Antibody Fv variants against Wallemia ribosomal protein S6

The starting design is an antibody Fv that sits across strands and a neighbouring helix of ribosomal protein S6 from Wallemia. Everything said here about structures and outcomes is computed from a structural model, plausible but untested by experiment.

Target sequence: MSYDAISIIACFFQGQIKMPLYNILCVAAHYPEIAPIRELLKTTTQIINNGGGLIKNVDYWGTQTLPNKMIRHQQIYDKGDYVHMSFLASPPLLKNVNNLLKLDPRVIRWQTTKEKM

Starting design: VH: QVQLVQSGAEVKKPGSSVKVSCKASGGTPRPYVVHWVRQAPGQGLEWMGEIIPYSGKTDYNQRFKGRVTITADESTSTAYMELSSLRSEDTAVYYCARGVQRGIGIVIDIWGQGTLVTVSS VL: DIVMTQTPLSLSVTPGQPASISCRSSQSLEDILGDPYLHWYLQKPGQSPQLLIYEASNRYSGVPDRFSGSGSGTDFTLKISRVEAEDVGVYYCMQSLRLPFTFGQGTKLEIK

A model of the two together, with the target as the first chain:
């Protein structure tokens, strides 16, 4: 049984499973082309969507000079592309999103906060 | 076969409040957004606000903030819109509508039948 | 607020003839992914609005293929290749990129 099928079955049997609203602020590596950031966002939103979540908002805040150089995946960055995402997810789905961001070489940093209900 | 069924028409006096209900039936277990949109007689459509029932998160059109309160009862799959301090210009048909995820955007795909609220002395 | 401007506001069409409705937004309706947050609705007389086209060009389930949408950025068009009697009503464009969501003024379609 695939991950998507298991998630859908669990939601259905529980009826109205509470899904907290989360915010992720993600700092991605800056590339001359937009395609890498678009691919990251498509993959991330696809994980959320397939896991039975709901994406409320995706904001692109643009490229910023980082206040301090950051090191990630043995690379040094002085710029980053800031993306904010607001979405509903179960705790297991959020874990999968966090794992995706942790392993993606395009992600420099990210921070997840749970919105107060 | 998803349906949004709204409460019946209401006649109200200026200065009072109205609370319109919107019950969802036949839906899937996936989360959705409930939007409220109104239409004055012979006029266009005006978005009032929204609620995500699973989280309780609301967002309001600034034009109505302070007079409109949107709530949801997850146990009954029912959303509510309450408009206070009614004026004659609030006479309108009030719609609830469902927004669902498509790609990264929310698309309003299903509308309730509408609730006529008439404000007259 | 994003202002949505429809033209024409009224359209009278002989059955079987094409119709075209324009919607212009005060700012681009494309997100970072390039997806347009522009949707078209039809409100038939005495009925609730119903979705026709979402994200500029995708027909909603059950919508006849004589309806098509196109456009990008700030300029969008809804076309009906052959108008039928059941197409009578008011057509609205709507943007869902920024809160508050906003609608065009509506275009009333009538049969001659």
């Amino acid at each position: 049984m695939s991950y998507d099928a298991i998630s859908i079955i669990a939601c259905f049997f529980q009826g109205q499973i509470k899904m907290p609203l989360y915010n992720i602020l993600c700092v991605a590596a800056h590339y001359p082309e937009i395609a890498p950031i678009r691919e990251l966002l498509k993959t991330t939103t696809q994980i959320i969507n397939n896991g039975g979540g709901l994406i409320k908002n995706v904001d692109y805040w643009g490229t910023q000079t980082l206040p301090n150089k950051m090191i990630r995946h043995q690379q040094i960055y002085d710029k980053g592309d800031y993306v904010h995402m607001s979405f509903l997810a179960s705790p297991p789905l959020l874990k999968n999103v966090n794992n995706l961001l942790k392993l993606d070489p395009r992600v420099i940093r990210w921070q997840t906060t749970k919105e107060k209900m | 076969q998803v349906q949004l069924v709204q409460s019946g028409a209401e006649v109200k006096k200026p200065g009072s409040s109205v609370k319109v209900s919107c019950k969802a039936s036949g839906g899937t277990p996936r989360p959705y957004v409930v939007h409220w949109v109104r239409q004055a007689p012979g006029q266009g459509l005006e978005w009032m606000g929204e609620i995500i029932p699973y989280s309780g998160k609301t967002d309001y059109n600034q034009r109505f903030k302070g007079r409109v309160t949107i709530t949801a009862d997850e146990s009954t799959s029912t959303a509510y819109m309450e408009l206070s301090s009614l004026r004659s210009e609030d006479t309108a048909v009030y719609y609830c509508a469902r927004g669902v995820q498509r790609g990264i955007g929310i698309v309003i795909d299903i509308w309730g039948q509408g609730t006529l609220v008439t404000v007259s002395s | 607020d994003i202002v949505m401007t429809q033209t024409p506001l009224s359209l009278s069409v002989t059955p079987g003839q094409p119709a075209s409705i324009s919607c212009r937004s005060s700012q681009s309706l494309e997100d970072i992914l390039g997806d347009p947050y522009l949707h078209w609705y039809l409100q038939k007389p005495g009925q609730s609005p119903q979705l026709l086209i979402y994200e500029a060009s995708n027909r909603y389930s059950g919508v006849p293929d004589r309806f098509s949408g196109s456009g990008s950025g700030t300029d969008f068009t809804l076309k009906i290749s052959r108008v039928e009697a059941e197409d009578v009503g008011v057509y609205y464009c709507m943007q869902s990129l920024r809160l508050p969501f906003t609608f065009g003024q509506g275009t009333k379609l009538e049969i001659k």

Binder residues carry H: or L: for the heavy or light chain, and unprefixed residues belong to the target. Numbering runs sequentially along each chain and follows no antibody scheme.

CDR-H1 lies over Gly53 and Leu54. CDR-H2 sets H:Ile52 against Leu54, Lys56 and Leu88, while H:Glu50 and H:Asp59 form salt bridges to Lys56. CDR-H3 reaches Ile55 and Thr45, and CDR-L1 meets the helix at Arg38 and Leu41. Each round edits the parent sequence, meaning the best design so far.

Round 1. Changing H:tyrosine 54 to aspartate leaves predicted binding about the same, so the parent sequence stands. The tyrosine rests against Met19, whereas the aspartate only grazes Lys18, Met19 and Leu88. The aromatic ring apparently brings little net benefit beside this target loop.

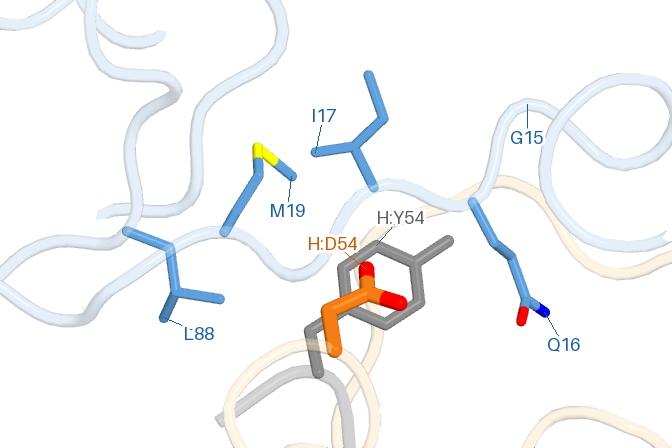
H:tyrosine 54 to aspartate near Met19 and Leu88, with the old side chain gray, the new one orange and target residues blue. The close-ups each come from a single predicted structure, whose polar contacts are dashed; a bond that most other predictions lack is treated as absent in the text.

Round 2. With H:glutamine 101 changed to aspartate, the Fv is predicted to bind far worse, and the edit is dropped. The glutamine lies against Ile55 and hydrogen bonds to its backbone. The variant cannot be placed reliably, but aspartate is shorter and lacks the amide donor, so it probably cannot keep that bond.

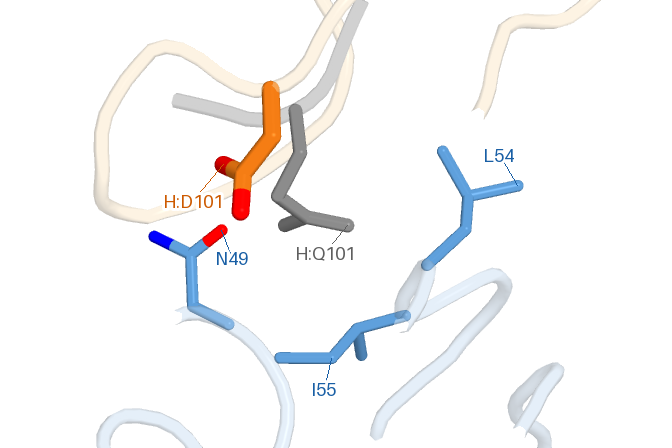
H:glutamine 101 to aspartate, overlaid on the parent's pose, with Asn49, Leu54 and Ile55.

Round 3. The edit of H:isoleucine 52 to aspartate gives a variant predicted to bind far worse, and isoleucine stays. It normally nestles among Leu54, Leu88 and Lys56, and the variant has no trustworthy binding geometry. Burying a carboxylate against leucines likely costs more than the nearby lysine could repay.

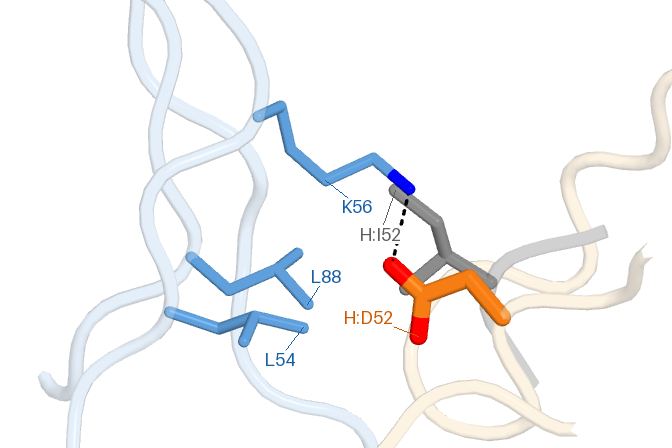
H:isoleucine 52 to aspartate, with Leu54, Lys56 and Leu88.

Round 4. Taking L:glycine 34 to tyrosine is predicted to make binding worse, so the glycine is retained. Both residues merely brush Arg38, and the contacts do not explain the loss. The loop may need the backbone freedom of glycine.

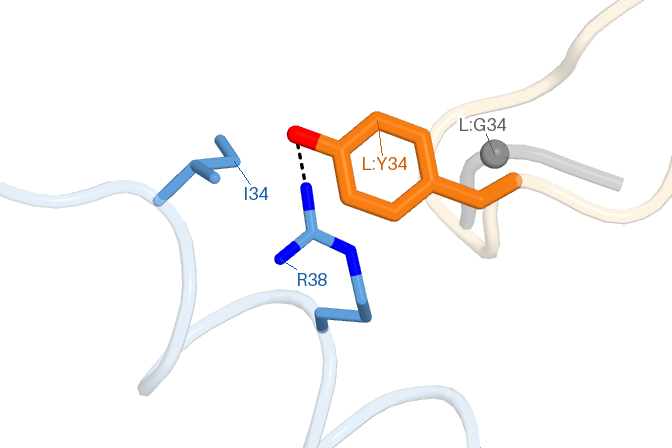
L:glycine 34 to tyrosine, with the target's Ile34 and Arg38.

Round 5. After the edit of H:serine 55 to lysine, the design is predicted to bind far worse and is set aside. The serine sits just within reach of Met19, Leu21, Leu88 and Met117, while the lysine variant yields no dependable placement. A long, charged side chain probably suits these nonpolar surroundings poorly.

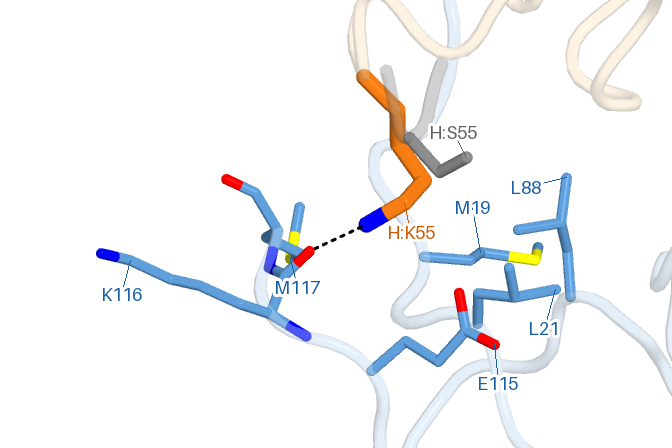
H:serine 55 to lysine, with Met19, Leu21, Leu88 and Met117.

Round 6. Converting H:isoleucine 104 to glutamine produces an Fv predicted to bind far worse, leaving the parent sequence unchanged. The isoleucine spans Thr45 on the helix and Ile55 on a strand. How the variant would sit is uncertain, but a polar amide is presumably a poor substitute for that hydrophobic contact.

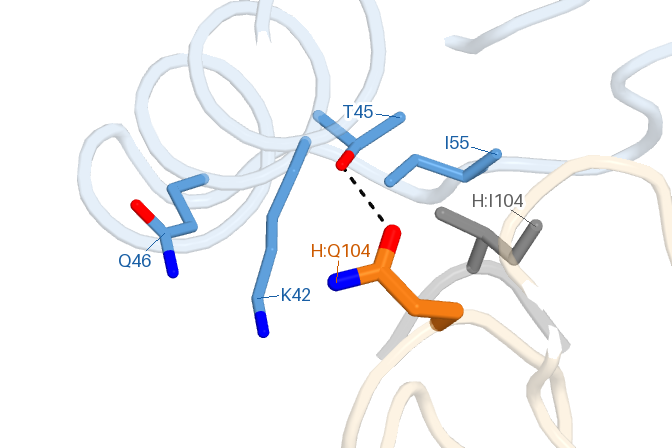
H:isoleucine 104 to glutamine, with Lys42, Thr45, Gln46 and Ile55.

Round 7. With H:lysine 57 changed to leucine, the design is predicted to bind better and becomes the parent sequence. The lysine touches Leu21 and Lys56 and forms a salt bridge with Glu115; the leucine gives up that bridge and lies against Lys56 and Met117. Elsewhere, the H:Gly103 backbone gains a hydrogen bond to Asn49 and H:Ile104 reaches Val58. Meanwhile H:Arg30 loses hydrogen bonds to Asn49 and the Gly53 backbone, and H:Ile106 leaves Leu54. Replacing a positive charge beside Lys56 with nonpolar surface may be what helps, though the wider shifts could contribute.

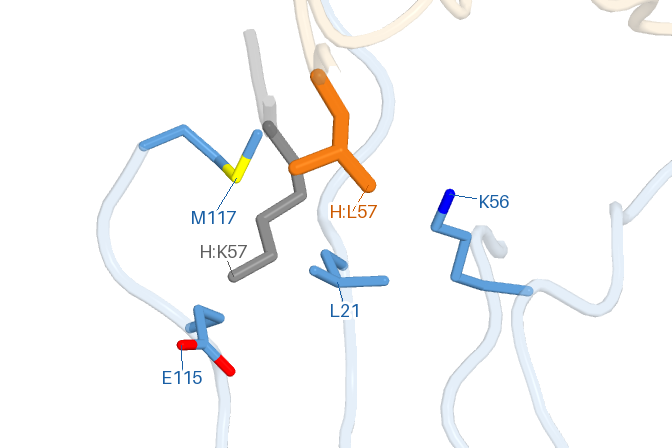
H:lysine 57 to leucine, with Leu21, Lys56, Glu115 and Met117.

Round 8. The variant taking H:serine 55 to arginine is predicted to bind worse and is not kept. In this parent the serine contacts Leu88. Arginine keeps that contact, adds Met117 and hydrogen bonds to the Lys116 backbone, and other heavy-chain residues gain contacts with Lys18, Met19 and Asn49. However, H:Glu50 loses its salt bridge to Lys56, H:Ile52 leaves Leu88, and H:Gly103 loses Asn49. Together with the lysine result, this suggests that a long cation here unsettles more valuable interactions nearby.

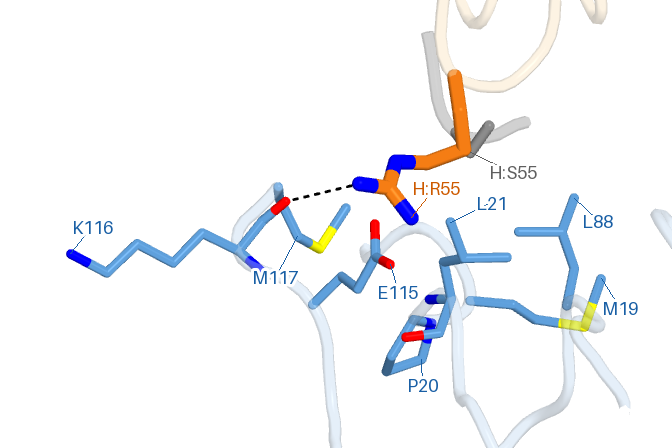
H:serine 55 to arginine, with Leu88, Lys116 and Met117.

Round 9. Changing L:leucine 33 to glutamate is predicted to make the Fv bind far worse, so leucine remains. The leucine leans on Arg38, while the glutamate lies against Leu41 and forms no salt bridge with Arg38 or Lys42. The likely penalty is an unpaired charge against a nonpolar part of the helix.

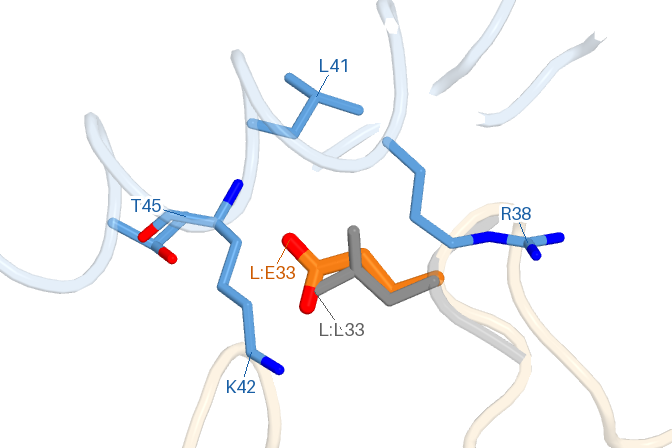
L:leucine 33 to glutamate, with Arg38, Leu41, Lys42 and Thr45.

Round 10. On going from H:isoleucine 104 to valine, the design is predicted to bind worse, and the edit is discarded. Isoleucine reaches Thr45, Ile55 and Val58, but valine holds no consistent contact. H:Ile52 also loses Leu54, although H:Arg30, H:Pro31 and H:Gln101 pick up contacts. Considering glutamine as well, this position seems to need both hydrophobicity and reach.

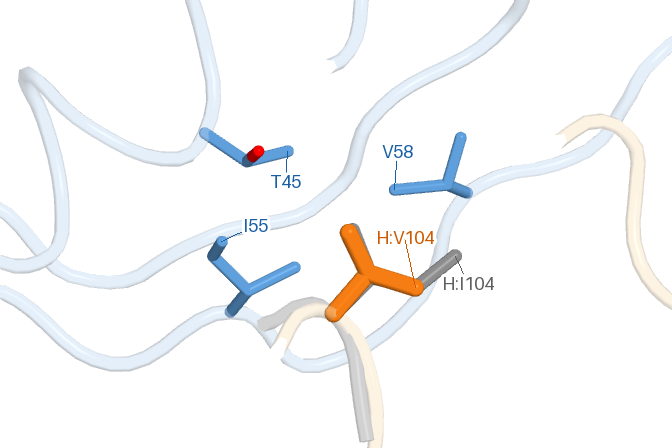
H:isoleucine 104 to valine, with Thr45, Ile55 and Val58.

Round 11. Editing H:tyrosine 54 to valine gives a design predicted to bind better, which is carried forward. In the current parent, the tyrosine's contact is a hydrogen bond from backbone to backbone with Met19. Valine preserves it and also packs against Met19. Since aspartate made no difference earlier, the gain probably reflects a compact nonpolar fit more than removal of the ring.

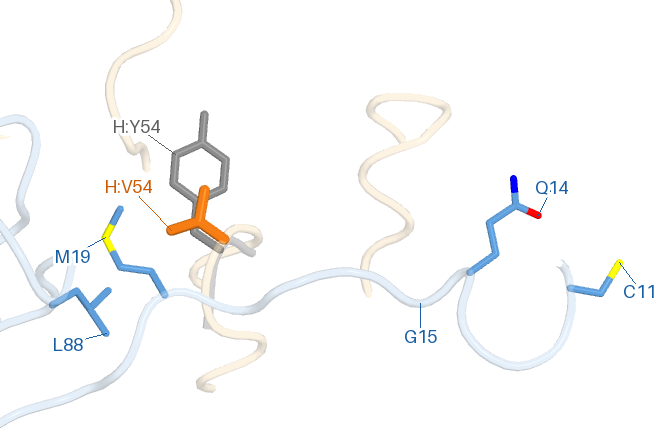
H:tyrosine 54 to valine, with Gln14, Gly15, Met19 and Leu88.

Round 12. With L:tyrosine 37 changed to glutamine, the Fv is predicted to bind better, and the edit joins the parent sequence. Neither residue holds a lasting contact with the target, so direct contacts offer no explanation. Nearby, L:Ile32 gains Val58 and L:Leu33 loses Arg38, which suggests an indirect effect on how CDR-L1 settles.

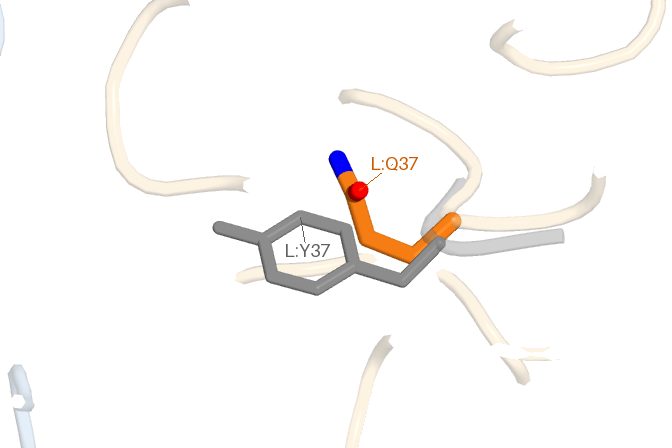
L:tyrosine 37 to glutamine, with no target residue near enough to draw.

Round 13. The edit of H:arginine 30 to leucine makes no real difference to predicted binding and is not adopted. By now the arginine only skims Asn49 and Asn50, and leucine similarly skims Asn49 and Gly52. H:Gln101 gains a hydrogen bond to Asn49 without evident benefit. The edited side chain appears peripheral in this parent.

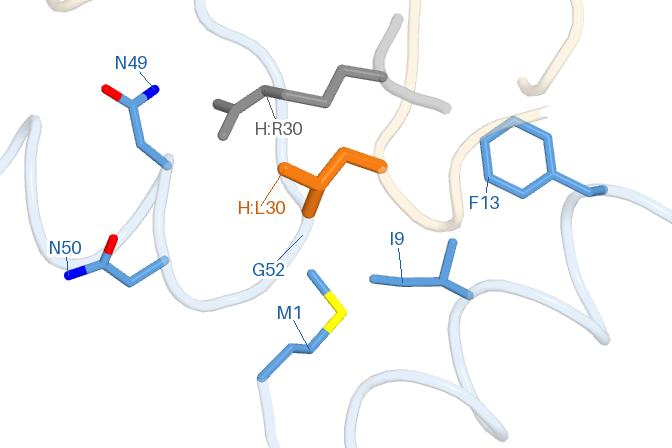
H:arginine 30 to leucine, with Asn49, Asn50 and Gly52.

Round 14. Switching L:leucine 33 to arginine yields a variant predicted to bind worse, and the parent sequence holds. The leucine now rests on Leu41 and Lys42; arginine keeps Lys42 and hydrogen bonds to Thr45 but loses Leu41. With both charges disfavored here, nonpolar packing on the helix is probably what matters.

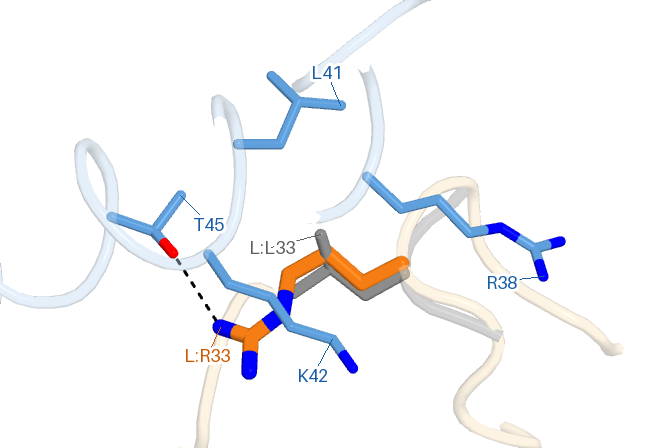
L:leucine 33 to arginine, with Arg38, Leu41, Lys42 and Thr45.

The highest-ranked design is the one from round 12, combining H:lysine 57 to leucine, H:tyrosine 54 to valine and L:tyrosine 37 to glutamine. It is predicted to bind far better than the start, and its interface is modelled with confidence.

Final design: VH: QVQLVQSGAEVKKPGSSVKVSCKASGGTPRPYVVHWVRQAPGQGLEWMGEIIPVSGLTDYNQRFKGRVTITADESTSTAYMELSSLRSEDTAVYYCARGVQRGIGIVIDIWGQGTLVTVSS VL: DIVMTQTPLSLSVTPGQPASISCRSSQSLEDILGDPQLHWYLQKPGQSPQLLIYEASNRYSGVPDRFSGSGSGTDFTLKISRVEAEDVGVYYCMQSLRLPFTFGQGTKLEIK

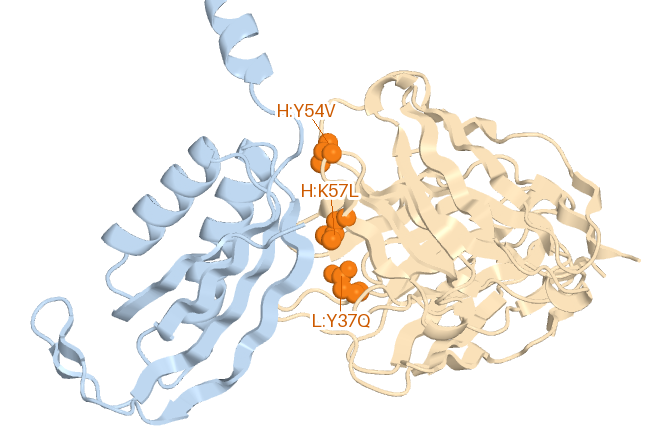
The whole final complex, with the target pale blue, the binder pale orange and side chains that differ from the start as orange spheres.

Against this target, the predictions favor aliphatic side chains of suitable size: H:Ile52 on Leu54 and Leu88, H:Ile104 among Thr45, Ile55 and Val58, H:Val54 on Met19, H:Leu57 beside Lys56 and Met117, and L:Leu33 on the helix. They also favor the amide of H:Gln101 at the Ile55 backbone, the small residues H:Ser55 and L:Gly34, and L:Gln37 over tyrosine away from the contact surface. The final model further places L:Ile32 on Leu41, Val58 and Tyr60, and pairs H:Glu50 and H:Asp59 with Lys56 and L:Glu30 with Arg38, though no round edits those binder residues.

The predictions argue against putting an acid in place of H:Ile52 or H:Gln101, either charge in place of L:Leu33, a long cation in place of H:Ser55, or a shorter or polar residue in place of H:Ile104. They tend to favor keeping the existing packing and the salt bridges to Lys56 over trading them for a new hydrogen bond.